The target was a NIPSNAP family protein from Verrucomicrobiota: MIYHCIRYTIDPHKLGDFEAYARRWMEGGIIRRCGGKPLGYFLPKKGLGGADNIALALIGFENLTAYEAYREKLMSDLEARENLAHAEKSRCILVEDRSWFSHLGEEGK

The starting binder was a nanobody (VHH): QLQLVESGGGLVQAGGSMRLSCAASRNLNNFFLGWHRQAPGKQRELVAKILLVTTKYADSVKGRFTISRDNTKNTVYLQMNSLKVEDTAVYYCAADSYDTLKSYWGQGTQVTVSS

Predicted starting complex, target first:
């Protein structure tokens, strides 16, 4: 199991637009029907110190072949295209940084 | 924001070989890349696609065509061997951004296979 991580830098005046974007991904079932296994979107919590405009999304895949199939299905998914178009129009996302992680759980090895 | 320019097309005899090139205006790291073709009177069809770890081919070209990429040159290639008259078409380079779900196309290059 490998995890695709998206680190978002969000326009601080548009956190509501980003939350709607993230909610559409998570509540619409788009990620799962395209073959992703979402851990979730992690939204900024204000007032706790640190940056107030950073979010993370973590999506699990068996391997890179599964991720490729997922991306191809997204290319033809109308709701995925509409959600990305909404985020582009609102300009709520300033930067997206994408990385791959292995998961290390409490059981350790 | 991505420009694609194909080259290498032309006239070739059946049984011959030809290599198409597609130069990109910037790096292709976040793209799936492919070649499509459109014969006269037909719809555009996928010929070959190169993803992250897999490569896909239309059944009609398997074993004869090879897609490859050179990320240092921002270029994708299509090596076409054992060409047939039915391979005659305009060949288009395509790049799919899997980050933005946008597709980019070149202008096409004519390949004509004569008997």

The site lay mainly on the target's helices, from Leu64 to Glu88, with His4 and Arg98 on nearby strands. Binder CDR1 and CDR2 gathered around target Glu68 and Glu72, while CDR3 reached target Arg71, Arg98, Glu88 and a hydrophobic patch around Met75. Numbering is sequential along each chain, with no antibody scheme applied. All structures and binding outcomes were computed, not measured.

Round 1 tested Y98H in CDR3, where binder Tyr98 lay against target Arg71 and made a backbone hydrogen bond to it. The variant underperformed in silico, leaving the starting design as the baseline. Its pose could not be predicted reliably, so contacts offered no explanation.

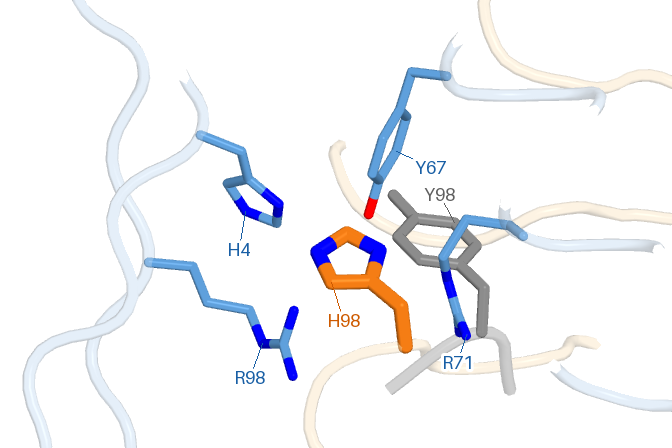
Y98H is shown with the old side chain in gray, the new one in orange, and target His4, Tyr67, Arg71 and Arg98 in blue. Here and below, any dashes link polar atoms that lie close in one sampled model; a bond that most other predictions lack is treated as absent in the text.

In round 2, T100S changed a CDR3 threonine that only grazed target Leu84. Predicted affinity was essentially unchanged, and the baseline stood. Serine made the same glancing contact, suggesting that the threonine methyl group contributed little.

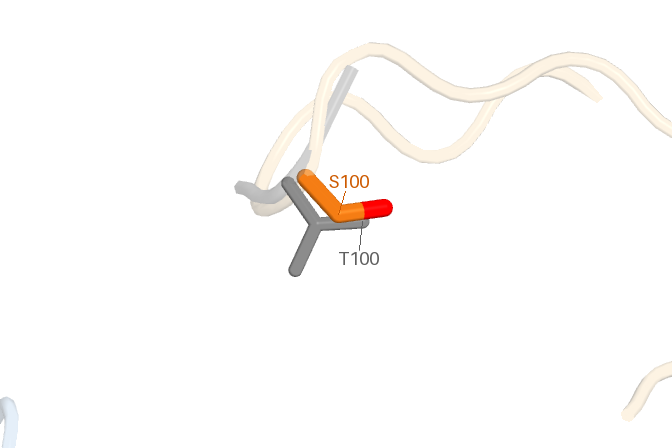
T100S is shown with no target residue near enough to draw.

Round 3 brought D99G to CDR3, where binder Asp99 formed a salt bridge with target Arg98. The modelled interface deteriorated, and aspartate stayed. No dependable pose emerged, but glycine may have cost both side-chain contact and loop rigidity.

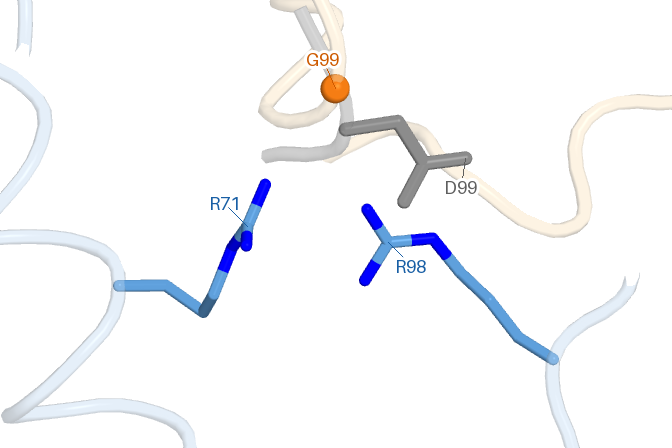
D99G is shown beside target Arg71 and Arg98.

The replacement in round 4 was K102R, at a CDR3 lysine paired with target Glu88. It performed about as well as the baseline in silico and was not adopted. Arginine preserved the salt bridge, so either positive side chain appeared to serve.

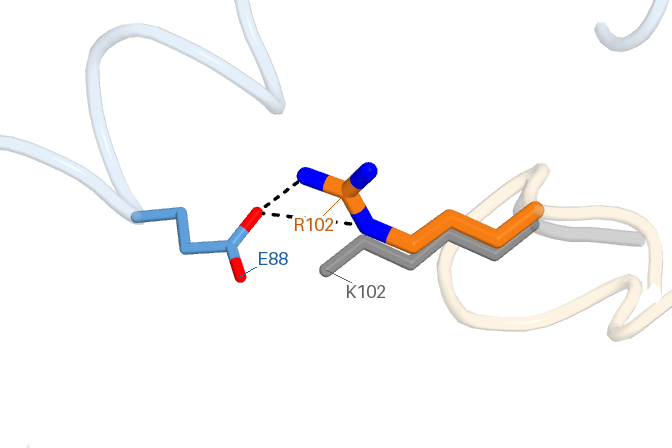
K102R is shown with target Glu88.

Round 5 tried D99Q at the binder aspartate that bridged to target Arg98. Predicted affinity held roughly level, and the baseline was retained. Glutamine rested against that arginine without a salt bridge, which suggested that packing could substitute for charge here.

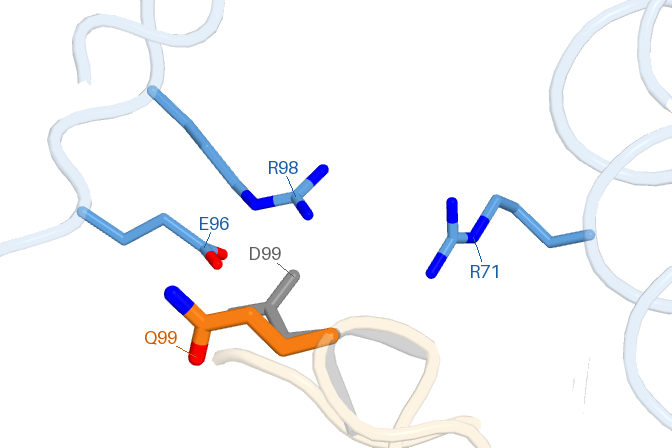
D99Q is shown among target Arg71, Glu96 and Arg98.

Round 6 made L52I in CDR2. Binder Leu52 touched target Leu64, Tyr67 and Glu68, with a backbone hydrogen bond to Glu68. The modelled interface improved greatly, and this variant became the baseline.

Ile52 gave up the Leu64 contact but kept the rest. Elsewhere, binder Asp99 gained a salt bridge to target Arg71, and binder Phe32 lost contact with target Glu68. Isoleucine branches closer to the backbone and may have seated the loop better, although the contacts alone did not explain so large a gain.

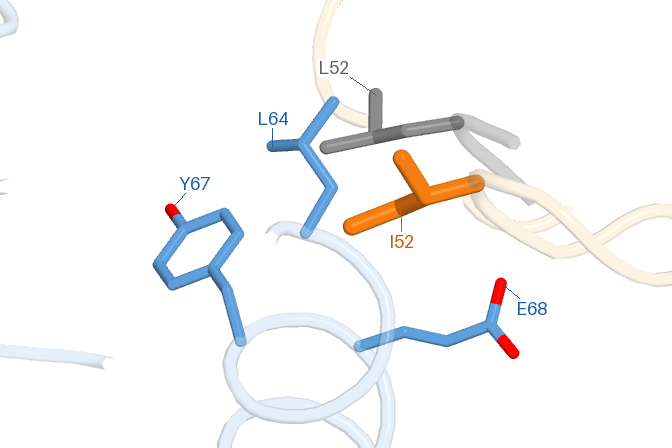
L52I is shown against target Leu64, Tyr67 and Glu68.

In round 7, K56R replaced a CDR2 lysine that formed a salt bridge with target Glu72. Predicted affinity increased, and K56R joined L52I in the baseline. Arginine had the same partner, and its broad guanidinium group may have met the carboxylate with better hydrogen-bonding geometry.

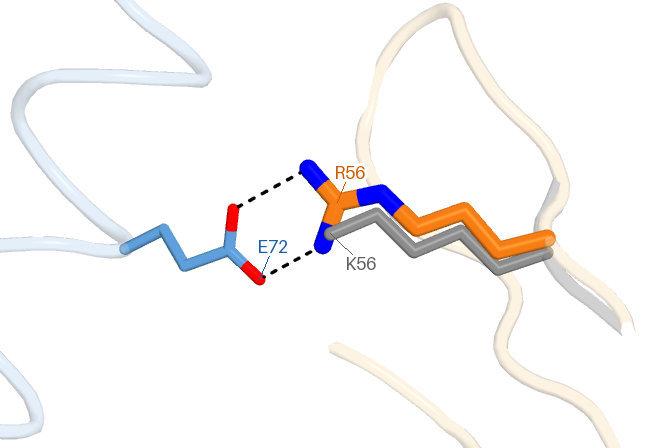
K56R is shown with target Glu72.

Round 8 introduced D99Y, at a binder aspartate now paired with both target Arg71 and Arg98. The variant outperformed the baseline in silico and was carried forward. Tyr99 packed against both arginines in place of the salt bridges. An aromatic ring can lie along arginine and make cation–π interactions, which may have suited this spot better than a charge that is costly to desolvate.

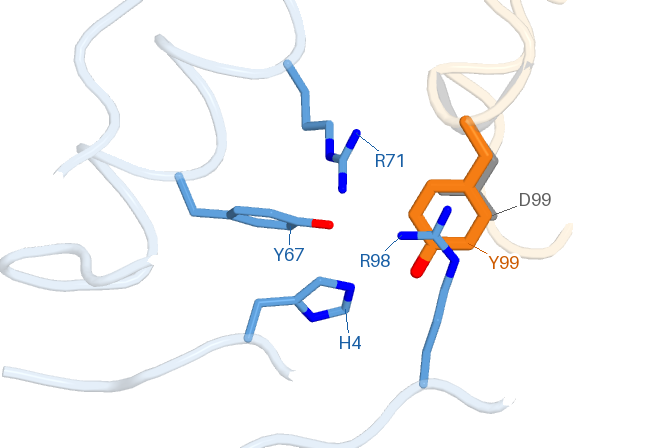
D99Y is shown among target His4, Tyr67, Arg71 and Arg98.

Round 9 tested Y98K, where binder Tyr98 still had its packing and backbone hydrogen bond with target Arg71. Predicted affinity decreased sharply, and the replacement was dropped. Lysine kept only the hydrogen bond. Two contacts present in this baseline also disappeared: binder Phe32 with target Met75, and binder Val53 with target Thr65. Losing the ring and placing a positive charge beside Arg71 probably both hurt.

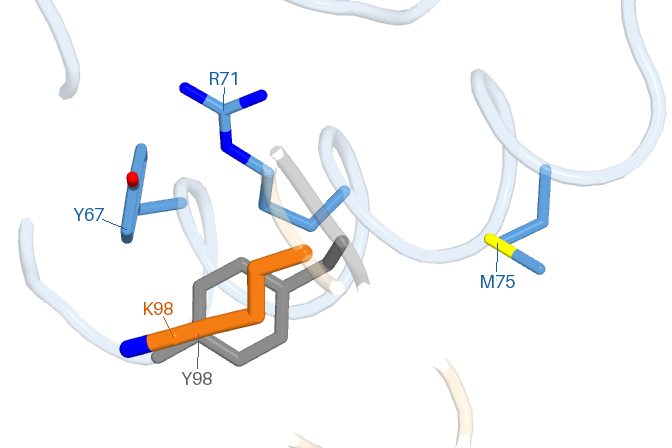
Y98K is shown near target Tyr67, Arg71 and Met75.

In round 10, S97N altered a CDR3 serine that brushed target Met75. The modelled interface was about as good as before, and serine was retained. Asparagine made equally little contact, consistent with a peripheral position.

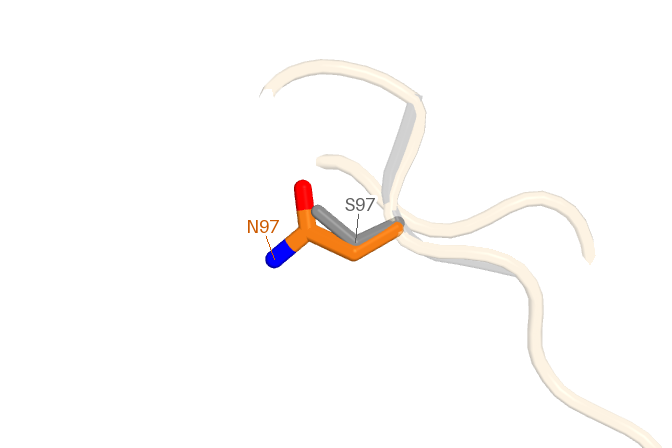
S97N is shown without target residues, as none lay close enough.

Round 11 applied Y98E to the binder tyrosine lying along target Arg71. This variant underperformed in silico and was set aside.

Binder Glu98 formed hydrogen bonds to target His4 and Tyr67, touched target Arg71 and Arg98, and made a salt bridge with the latter. The backbone hydrogen bond to Arg71 passed to binder Asp96, while binder Tyr99 exchanged target Arg71 for target Glu96. Binder Phe32 traded target Met75 for Glu68, and binder Val53 left target Thr65. The new polar contacts apparently did not repay the lost ring and the rearranged packing.

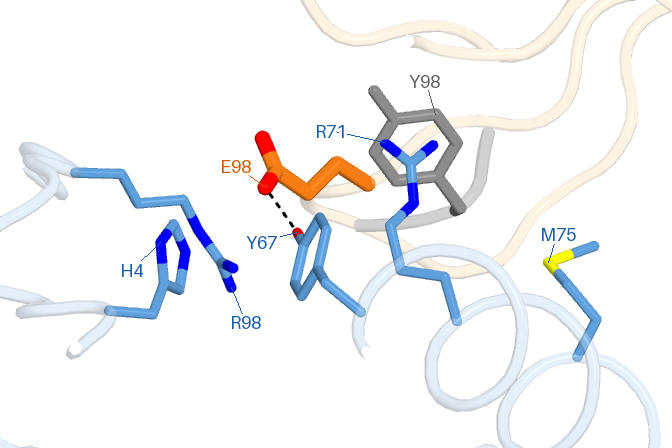
Y98E is shown with target His4, Tyr67, Arg71, Met75 and Arg98.

The replacement in round 12, L51N, changed a CDR2 leucine that rested against target Glu68 and Glu72. The modelled interface deteriorated severely, so leucine stayed. The variant could not be placed with confidence. One possibility is that leucine covered the nonpolar stems of the glutamates in a way that asparagine could not.

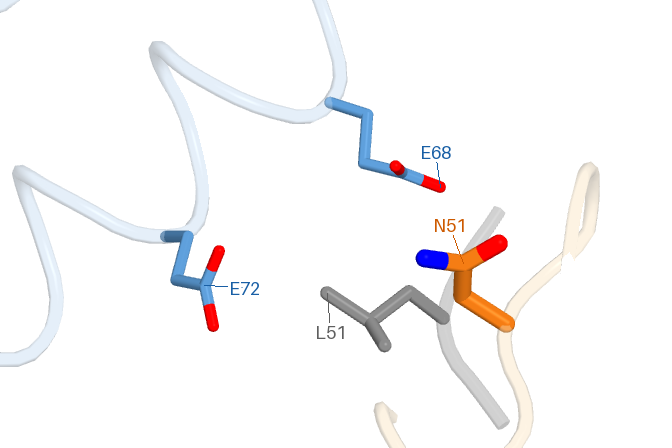
L51N is shown laid onto the earlier design's pose, with target Glu68 and Glu72.

Round 13 made F32H in CDR1, where binder Phe32 contacted target Arg71, Glu72 and Met75. A large decrease in predicted affinity followed, and the baseline stood. Histidine touched only Arg71. Binder Ile52 also picked up that arginine, while binder Val53 lost target Thr65. The smaller, more polar ring seemed unable to span the same surface.

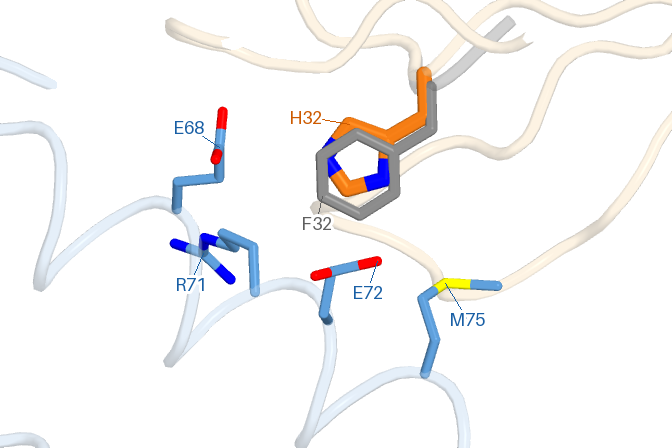
F32H is shown against target Glu68, Arg71, Glu72 and Met75.

In round 14, D96P replaced a CDR3 aspartate that leaned on target Met75. The variant underperformed in silico and was not kept. Proline made no consistent contact with the target, and its constrained backbone may also have bent the loop unfavorably.

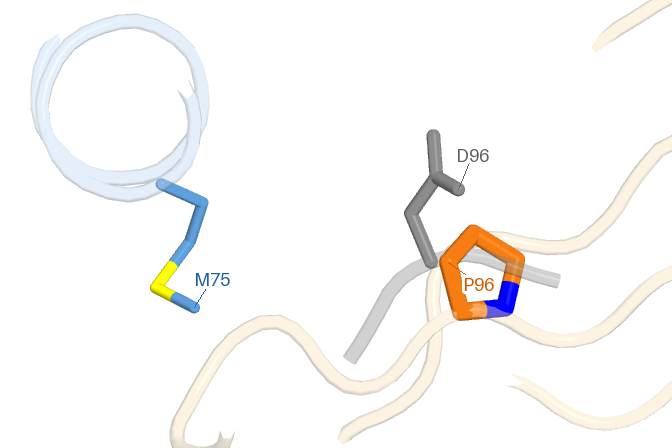
D96P is shown beside target Met75.

Round 15 tried Y98R at the binder tyrosine that contacted target Arg71. Predicted affinity decreased, and tyrosine remained. Like lysine, the new arginine kept the backbone hydrogen bond but lost the packing. Binder Phe32 shifted from target Met75 to Glu68, and binder Val53 parted from target Thr65. A flexible positive side chain again seemed a poor substitute for the ring.

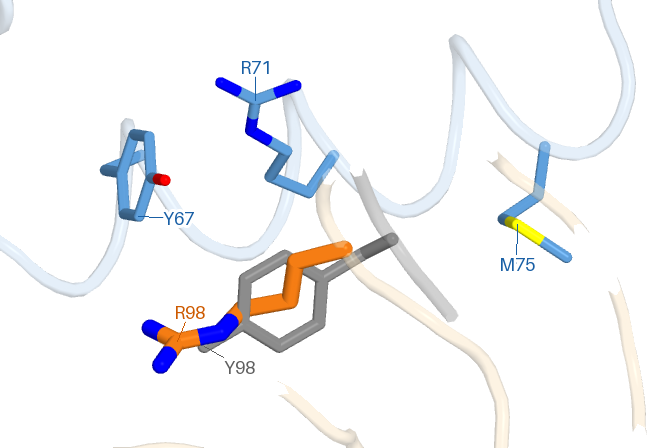
Y98R is shown near target Tyr67, Arg71 and Met75.

Round 16 tested Y98V at the same binder tyrosine beside target Arg71. The modelled interface deteriorated, leaving the baseline in place. Valine kept both the packing and the backbone hydrogen bond, yet the contacts of binder Phe32 and Val53 changed just as with Y98R. Merely touching Arg71 appeared insufficient, and tyrosine's size and shape may have helped position the other loops.

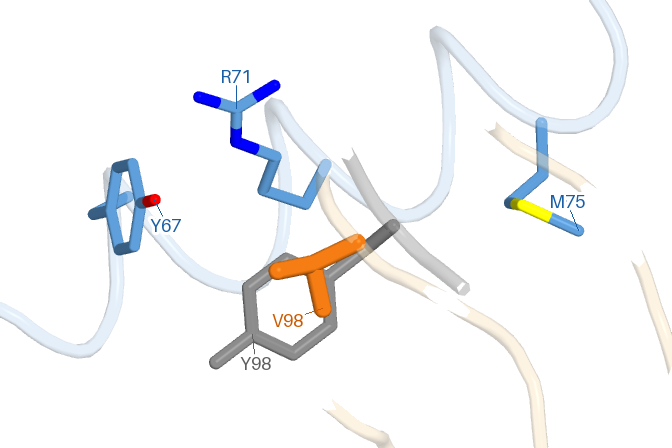
Y98V is shown with target Tyr67, Arg71 and Met75.

In round 17, I52H changed the CDR2 isoleucine that lay against target Tyr67 and Glu68 and made a backbone hydrogen bond to Glu68. The variant underperformed by a wide margin in silico and was discarded. Histidine retained only the hydrogen bond. Binder Leu51 lost target Glu72, although binder Tyr98 gained target Tyr67. A flat, polar ring probably fitted poorly in a space suited to a compact aliphatic group.

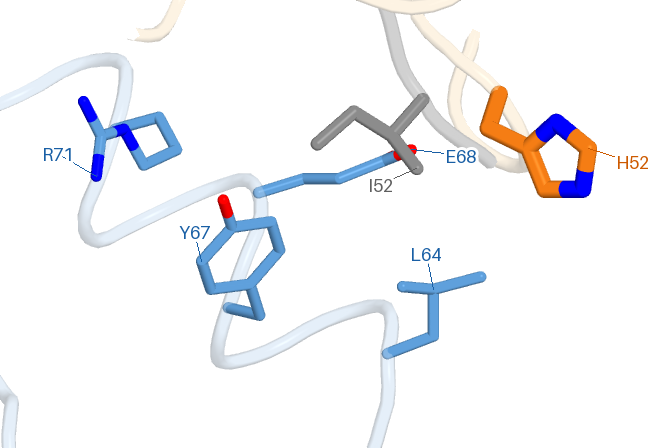
I52H is shown among target Leu64, Tyr67, Glu68 and Arg71.

The best design carried L52I, K56R and D99Y, had a confidently predicted interface, and far outperformed the start in silico: QLQLVESGGGLVQAGGSMRLSCAASRNLNNFFLGWHRQAPGKQRELVAKILIVTTRYADSVKGRFTISRDNTKNTVYLQMNSLKVEDTAVYYCAADSYYTLKSYWGQGTQVTVSS

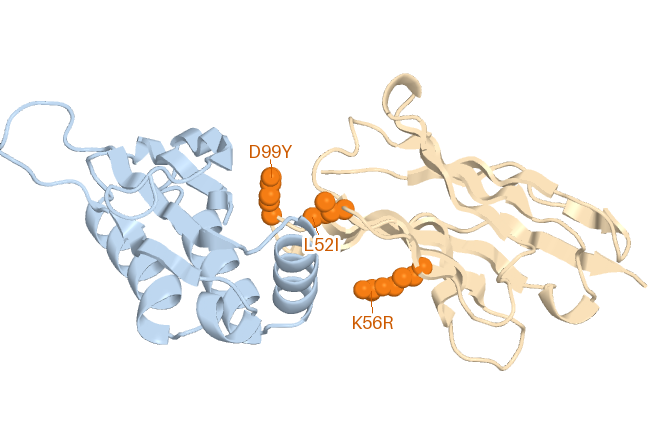
The whole final complex is shown with the target in pale blue, the binder in pale orange, and the side chains that differ from the start as orange spheres.

Against this target, the predictions favored nonpolar and aromatic packing, even over charged residues. Binder Leu51 and Ile52 supplied aliphatic surface around target Glu68, with isoleucine much preferred to leucine at 52. Binder Phe32 spanned target Arg71, Glu72 and Met75. Tyrosine was the best residue tried at binder positions 98 and 99, both against the target's arginines.

Positive side chains suited the salt bridges, with arginine preferred at binder 56 opposite target Glu72, and either lysine or arginine at binder 102 opposite target Glu88. Other contacts went untested: binder Lys49 paired with target Glu72, binder Val53 and Thr54 hydrogen-bonded to target Glu68, and binder Leu101 covered the hydrophobic patch.

Binder positions 97 and 100 tolerated modest changes. The predictions disfavored the polar replacements tried at binder 32, 51 and 52, proline at 96, glycine at 99, and every tested departure from Tyr98, even one that added hydrogen bonds and a salt bridge.